Minibinder design against a putative Bradyrhizobium quinol monooxygenase

The binder covers a helix near the C-terminus of the target, the loop that follows it and the start of the next strand. The target is a putative quinol monooxygenase from an unclassified Bradyrhizobium, and the binder is a 70-residue miniprotein with two helices. All structures and rankings here are computed predictions, with no binding measurements behind them.

Target sequence: MTDTMMPSEQEQSPAIAAPKDARPVIVTLDMTARNAEALKQHLLTVIPSVTRKAAGQRFSWSTQDPENAARFTLIQEWDSLAQQQGYIAWRTQRGDLTTLLDMLEAPPRIEIREVFDR

Starting binder sequence: NKEKIKELDKQIKAALKVLDGYVMILLNIAHFGGGDKAKLKAFRKYKKKKRKAHAKLEALREAKRKVEAQ

The two are predicted to dock like this:
């Protein structure tokens, strides 16, 4: 009898399929950090280990305003809006998103745009 | 104790719903009507509420882990 290693179901983001005919979306998240270095290090950990592994995640760029180090913009593309929404719901249910929100000085701004030509 | 775990799961579900509500408010404040000063005040208010809700959720999860370890 061979040993079989069971995967951890609690550590995986949801396996949500894109709806039929869904278009990709670009998501931007503008943030003002209470501590710029702390937010930067948090993003350097979370984006590669969590965000980029989520179903439907195409890319996630973390950017910082060269004239105001506290201002960050995440620029992301997702296969569908539904998968992005599922990811946010999953992050909320885990409690992970509360850490990000505690690092912000002001309300974040999320903008979503549907990609109709690329 | 199965009955104790069942009650804790019910409480965890309720606590998570409360936390989710505050997180969704926080994520959407920028799109609400009103001025920047009012939005900042709301952000600080709901961040405090979120922290309390998260602490309650974590306390319930810890209580469940302790019961499961018995």
């Amino acid at each position: 009898m061979t040993d079989t290693m069971m995967p951890s179901e609690q550590e995986q983001s949801p396996a949500i399929a894109a709806p039929k005919d869904a278009r990709p979306v670009i998501v931007t998240l503008d943030m003002t950090a209470r501590n710029a270095e702390a937010l930067k290090q948090h993003l350097l950990t979370v984006i590669p280990s969590v965000t980029r592994k989520a179903a439907g995640q195409r890319f996630s760029w973390s950017t910082q305003d060269p004239e105001n180090a506290a201002r960050f913009t995440l620029i992301q593309e997702w296969d569908s809006l539904a998968q992005q929404q599922g990811y946010i719901a999953w992050r909320t249910q885990r409690g992970d998103l509360t850490t990000l929100l505690d690092m912000l000085e002001a309300p974040p701004r999320i903008e979503i745009r549907e990609v109709f030509d690329r | 104790n199965k009955e104790k775990i069942k009650e804790l799961d019910k409480q965890i579900k309720a606590a998570l719903k409360v936390l989710d509500g505050y997180v969704m408010i926080l994520l959407n404040i920028a799109h609400f009507g009103g001025g920047d000063k009012a939005k900042l005040k709301a952000f600080r208010k709901y961040k405090k509420k979120k922290r309390k809700a998260h602490a309650k959720l974590e306390a319930l999860r810890e209580a469940k882990r302790k019961v499961e370890a018995q």

At the start, binder helix 1 runs from target Thr92 and Gln93, past Leu97 and Leu101, to the strand at Arg109 and Ile110. Helix 2 lays Phe43 against the target's Leu104–Pro108 loop and offers Lys50 and Arg51 to target Asp102. Mutations are always in the binder. Each variant is made from and compared with the parent sequence, meaning the best design up to that point.

Lys50Met/His54Phe ranks far worse, and the binder adopts a different pose. Lys50 and His54 originally meet target Thr98, with the lysine also touching Leu101 and forming a salt bridge to Asp102. In the variant, Met50 lies against target Pro108 and Phe54 against Leu104–Pro107, so both have left the target helix for the loop.

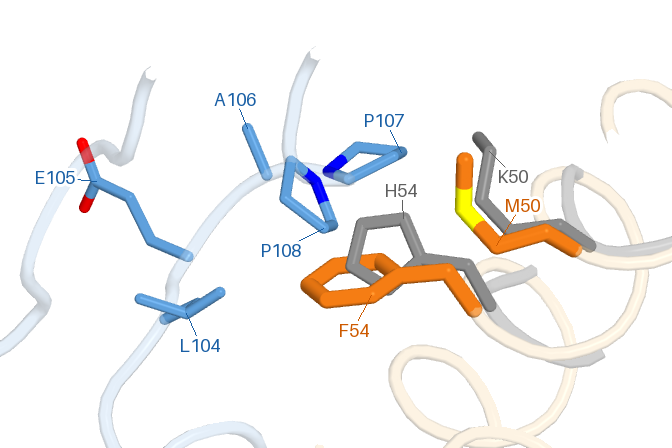
Lys50Met/His54Phe near target Leu104–Pro108, with the old binder laid onto the new pose, old side chains in gray, new ones in orange and target residues in blue. The close-ups each come from a single predicted structure, whose polar contacts are dashed; the text counts only contacts that most of the models share.

Leu27Met/Ile29Phe underperforms badly in silico. In the parent sequence, these helix 1 residues rest against target Ile110 and Pro107, respectively. The replacements remain hydrophobic but differ in shape, and the variant has no reliable placement from which to tell which one fits poorly.

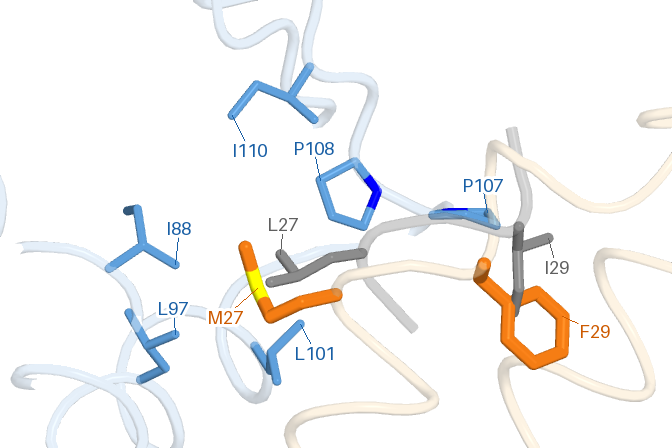
Leu27Met/Ile29Phe with target Leu97, Leu101, Pro107, Pro108 and Ile110.

With Phe43Leu/Lys50Leu, the ranking falls sharply and the binding mode becomes uncertain. Phe43 normally spans the target loop from Leu104 to Pro108, which a smaller leucine may cover less well. Leucine at 50 also cannot form the salt bridge to target Asp102.

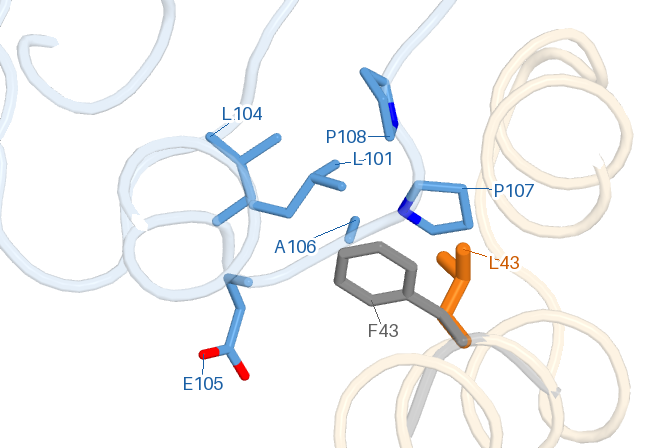
Phe43Leu near target Leu101 and Leu104–Pro108, with the variant laid onto the earlier pose.

Phe43Ile/Arg61Trp ranks far below the parent sequence. It removes the aromatic ring from the target loop and replaces the arginine that hydrogen-bonds to the backbone of target Gln93. Both ends of the helix 2 contact surface change at once, and no dependable pose emerges.

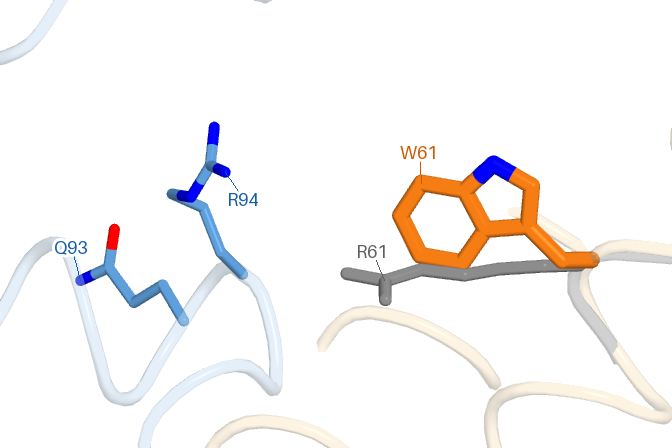
Arg61Trp near target Gln93 and Arg94, with the variant laid onto the earlier pose.

Leu40Glu/Lys50Arg underperforms by a wide margin. Leu40 sits against target Ala106, whereas the charged Glu40 only grazes Ala106 and Pro107. Arg50 hydrogen-bonds to target Thr98 but lacks the lysine's contacts with Leu101 and Asp102. Binder Leu19 gains target Thr92, but Val23 loses Leu97 and Leu101 and Phe43 loses Glu105, suggesting a looser fit overall.

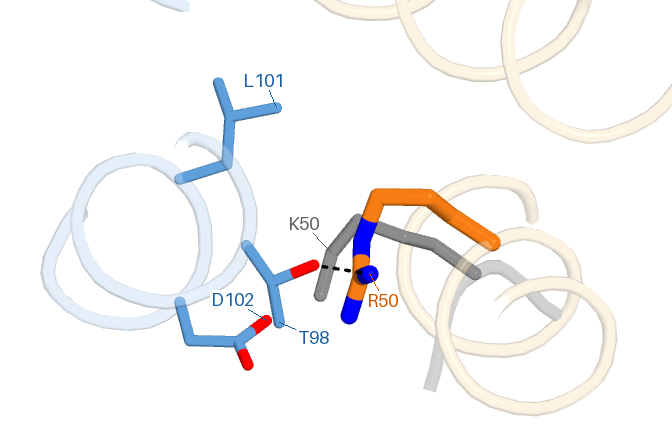
Lys50Arg with target Thr98, Leu101 and Asp102.

For Leu27Ile/His31Glu, the ranking is much worse. Residue 27 moves from target Ile110 to Leu101. His31 leans on target Arg109 and hydrogen-bonds to the backbone of Ile110, but glutamate, normally unable to donate a hydrogen bond, only brushes Ile110. Binder Ala30 also loses its backbone bond to Arg109, so the hold on the strand appears weakened.

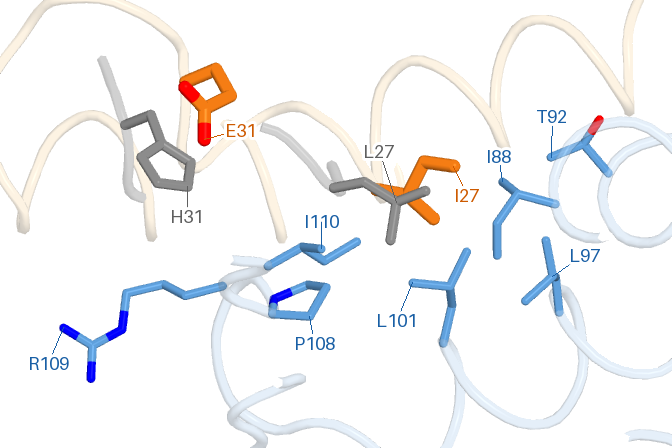
Leu27Ile/His31Glu with target Leu97, Leu101 and Pro108–Ile110.

Ile29Met/Ala30Ser/Lys50Met outperforms the parent sequence in silico and takes its place. Met29 keeps the contact with target Pro107. Ser30 retains the backbone bond to target Arg109 and adds a hydrogen bond to the backbone of Pro108, a plausible benefit of its hydroxyl. Met50 gives up the salt bridge but stays against target Thr98 and Leu101. Elsewhere, binder Leu19 replaces Asp20 against target Thr92, Lys47 bonds to the backbone of Asp102, His54 reaches Gly95, and Arg51 no longer sits near the like-charged Arg34. No single mutation can be given the credit.

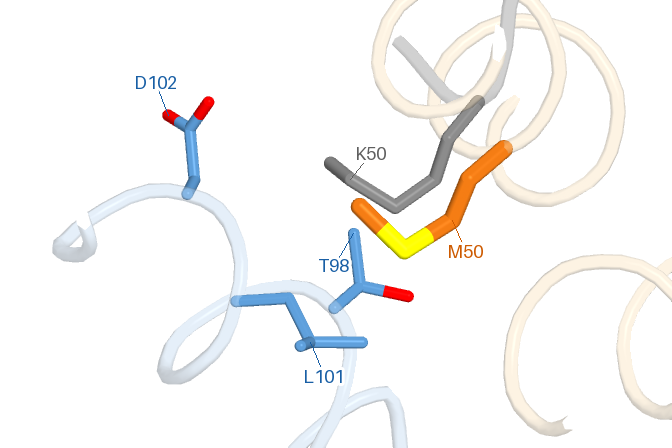
Lys50Met with target Thr98, Leu101 and Asp102.

Asp20Tyr/His54Phe ranks better and becomes the parent sequence. Asp20 hardly reaches target Thr92, whereas Tyr20 lies against both Ala89 and Thr92. Residue 54 shifts from target Gly95 and Thr98 to Arg94 and Gly95, where the absence of a glycine side chain leaves room for a ring. Added burial may outweigh the loss of binder His31's contact with Arg109 and Lys47's bond to Asp102. Met50 and Phe54, which fared poorly together in the starting sequence, are now both present, so their effect evidently depends on the other residues.

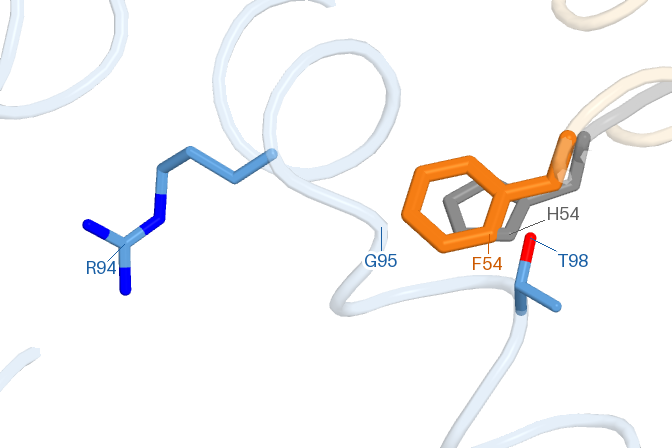
His54Phe with target Arg94, Gly95 and Thr98.

Leu19Phe/Arg61Glu ranks far worse. Phe19 touches target Thr92 just as leucine does, while Glu61 loses the hydrogen bond to the backbone of target Gln93 and finds no lasting partner. That loss is a plausible cause, even though binder Lys47 regains its bond to Asp102, but the larger ring at 19 could also contribute.

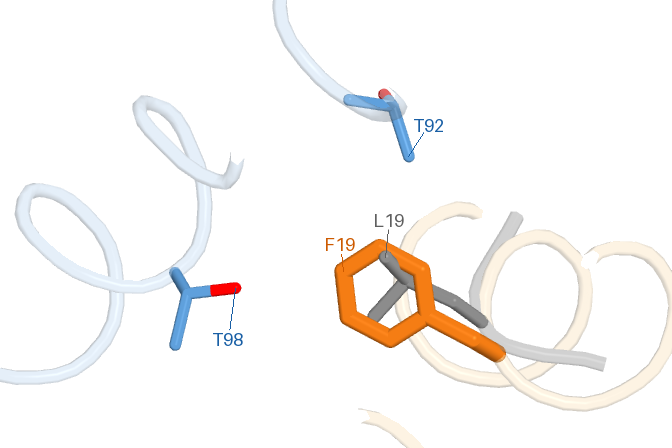
Leu19Phe with target Thr92 and Thr98.

Tyr20Trp/Arg51Leu brings a steep drop in rank, with no trustworthy model of the complex. Tryptophan is bulkier than the tyrosine lying on target Ala89 and Thr92, and leucine removes the remaining salt bridge to target Asp102. Either change could be responsible.

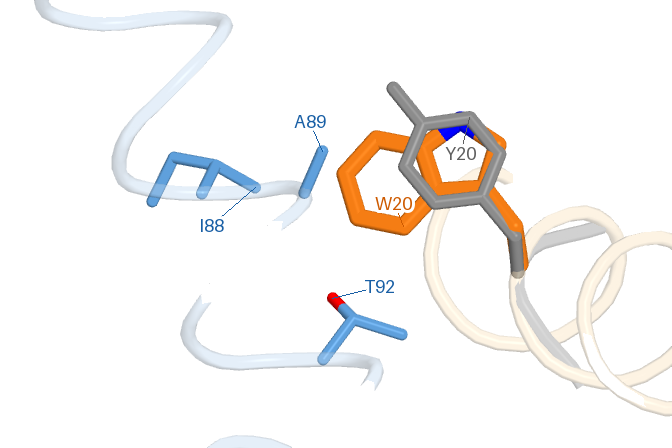
Tyr20Trp near target Ile88, Ala89 and Thr92, with the variant laid onto the earlier pose.

Asp9Asn/Arg51Lys outperforms the parent sequence, and both mutations are carried forward. Residue 9 makes no persistent contact with the target in either form, and Lys51 preserves the arginine's packing and salt bridge with target Asp102. The only other change is that binder Phe43 loses target Pro108, so the contacts do not explain the gain.

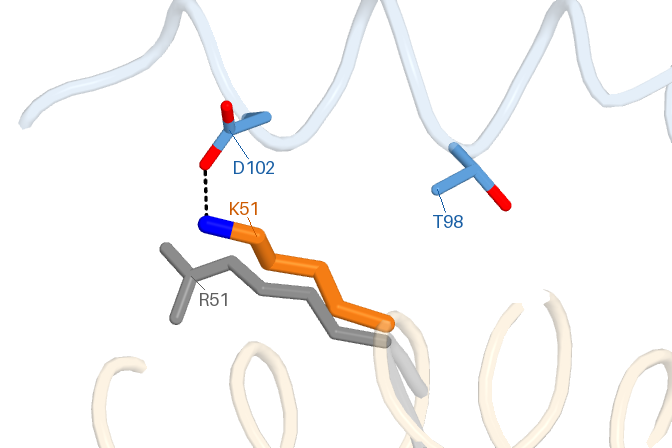
Arg51Lys with target Thr98 and Asp102.

Leu16Phe/Val23Arg underperforms severely and cannot be placed with confidence. Leu16 normally rests on target Gln93, and Val23 on Thr92 and Leu97. A long, charged arginine probably suits the valine's largely nonpolar site poorly, although the effect of Phe16 cannot be separated out.

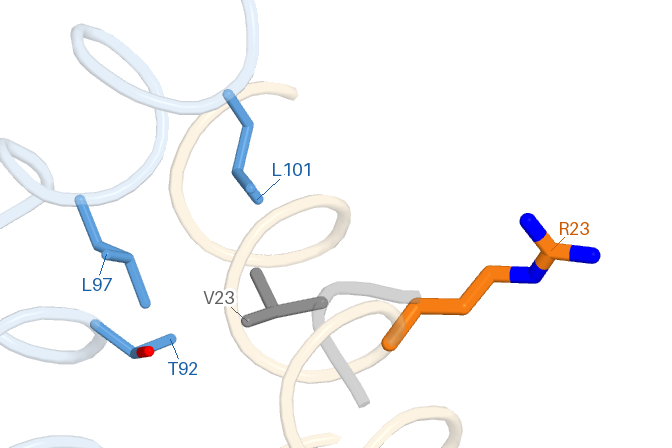
Val23Arg with target Thr92, Leu97 and Leu101.

The ranking of Leu27Ile/His31Ile/Phe43Leu is far worse, and its pose is unresolved. Leu27, which by now contacts target Leu97, takes on a different branching pattern. Isoleucine at 31 cannot make the side-chain hydrogen bond to the backbone of target Ile110, and the ring covering Leu104–Pro107 is removed.

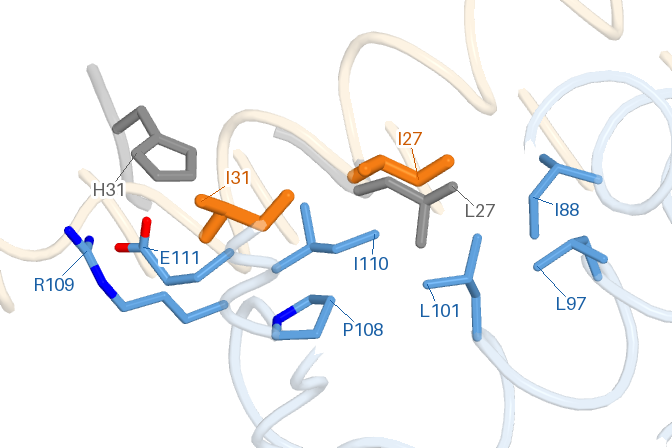
Leu27Ile/His31Ile near target Leu97, Leu101 and Pro108–Glu111, with the variant laid onto the earlier pose.

Ser30Gly/Met50Phe ranks much worse. Gly30 bonds to target Pro108 through its backbone but loses the serine's interactions with Arg109. Phe50 keeps target Thr98 and exchanges Leu101 for Thr92 and Gly95. Binder Leu27 gains packing and a backbone bond with Ile110, Tyr20 slips from Thr92 to Ile88, Phe43 loses Glu105 and Lys47 loses Asp102. The bulkier ring or the flexible glycine may be shifting the whole interface.

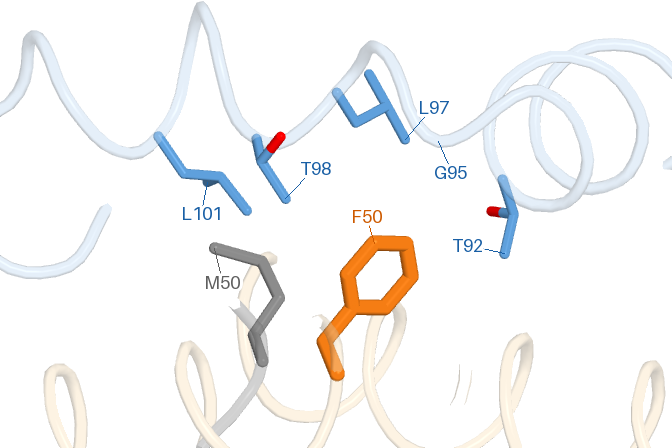
Met50Phe with target Thr92, Gly95, Thr98 and Leu101.

Tyr20Lys/Met24Pro/Leu27Val underperforms heavily. Lys20 only skims target Ala89 and Thr92, where tyrosine lies closely, and Pro24 loses methionine's faint contact with Ile88. Val27 trades target Leu97 for Leu101, Pro108 and Ile110, while binder Ser30 loses its backbone bond to Arg109. A proline in mid-helix may also distort helix 1.

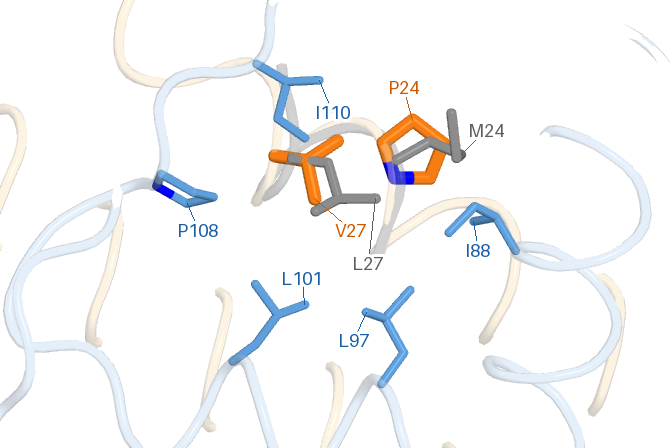
Met24Pro/Leu27Val with target Ile88, Leu97, Leu101, Pro108 and Ile110.

Leu27Lys/Arg61Lys falls far down the ranking and yields no credible pose. It puts a charge where leucine meets the hydrophobic target Leu97. Lysine at 61 stays positive, but it may not reproduce arginine's reach to the backbone of target Gln93.

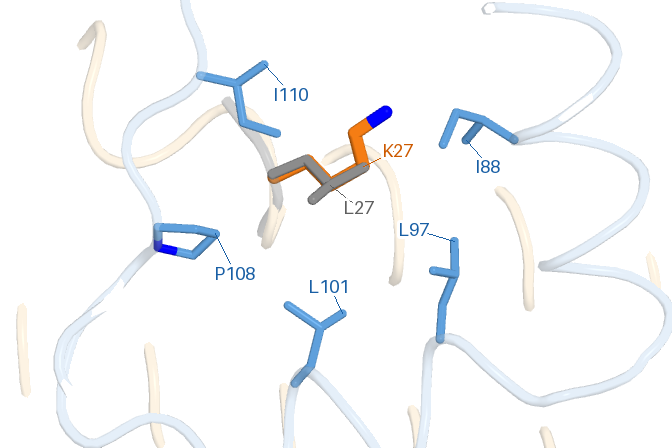
Leu27Lys with target Ile88, Leu97, Leu101, Pro108 and Ile110.

Lys47Arg/Arg65Glu ranks about level with the parent sequence, which is retained. Like the lysine, Arg47 touches target Asp102, hydrogen-bonds to the backbone of Leu104 and lies near the like-charged Arg34. Residue 65 has no stable target contact with either charge, consistent with the unchanged ranking.

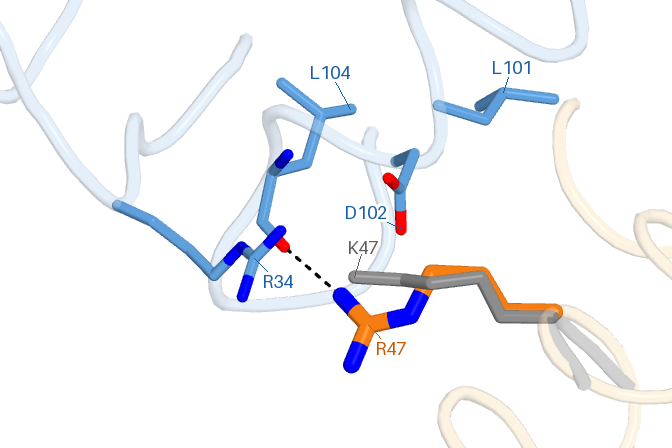
Lys47Arg with target Arg34, Leu101, Asp102 and Leu104.

Lys13Tyr/Val23Tyr ranks far worse, leaving the binder's position uncertain. Lys13 makes only glancing contact with target Asp3, whereas Val23 sits within the interface against Thr92 and Leu97. Crowding at 23 is the likelier explanation and would also fit the result with arginine there.

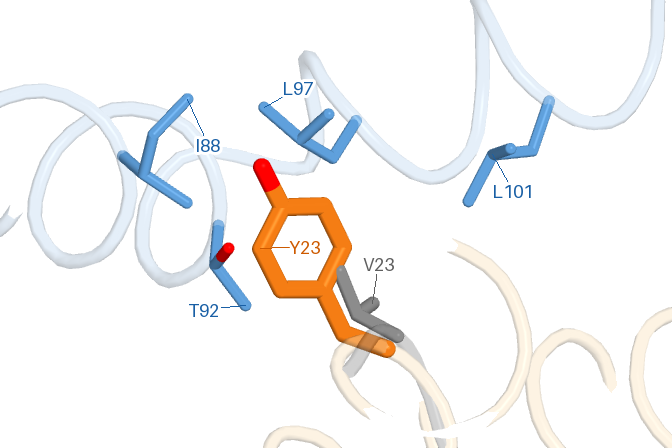
Val23Tyr near target Ile88, Thr92, Leu97 and Leu101, with the variant laid onto the earlier pose.

Phe54Ile/Arg65Glu underperforms greatly. Ile54 touches target Thr98 instead of Arg94 and Gly95, and binder Val23 picks up Leu101. Glu65 again has no lasting contact and was tolerated alongside Lys47Arg, so the loss probably comes from Phe54Ile. A branched side chain seems a poor substitute for a flat ring over the target glycine.

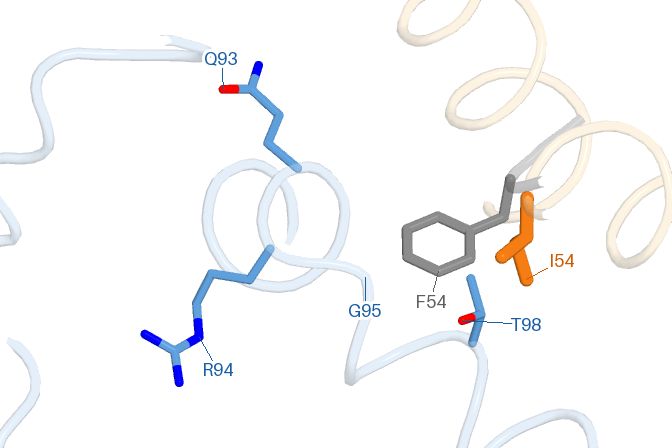
Phe54Ile with target Gln93, Arg94, Gly95 and Thr98.

The best design overall carries Asp9Asn/Asp20Tyr/Ile29Met/Ala30Ser/Lys50Met/Arg51Lys/His54Phe. It ranks far better than the starting binder, and its interface is predicted with confidence.

Final binder sequence: NKEKIKELNKQIKAALKVLYGYVMILLNMSHFGGGDKAKLKAFRKYKKKMKKAFAKLEALREAKRKVEAQ

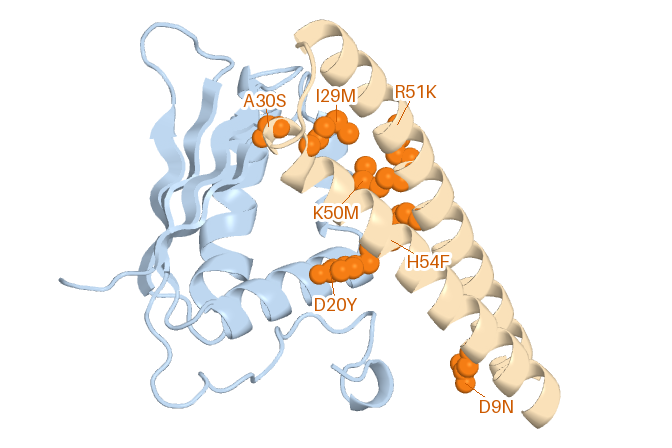
The final complex, with the target in pale blue, the binder in pale orange and side chains that differ from the start as orange spheres.

The predictions favor a mostly nonpolar face against the target helix. On the binder, that means Leu16 at target Gln93, Leu19 and Tyr20 around Thr92, a small Val23 and Leu27 at Leu97, and Leu26 and a flexible Met50 at Leu101. They also favor aromatic Phe54 over target Arg94 and Gly95, and Phe43 over the Leu104–Pro107 loop, with Met29 beside Pro107.

Around this face, the models favor hydrogen bonds to the target backbone: binder Ser30 to Pro108 and Arg109, His31 to Ile110, lysine or arginine at 47 to Leu104, and Arg61 to Gln93. Binder Lys51 supplies a positive partner for target Asp102.

The predictions argue against bulk at binder position 23, charge at 23 or 27, proline within helix 1, aliphatic replacements for Phe43 or Phe54, and loss of the hydrogen bonds from His31 and Arg61. Every variant that replaces Leu27 also ranks far worse. Because all mutations are tested in combination, these preferences for individual positions remain inferences.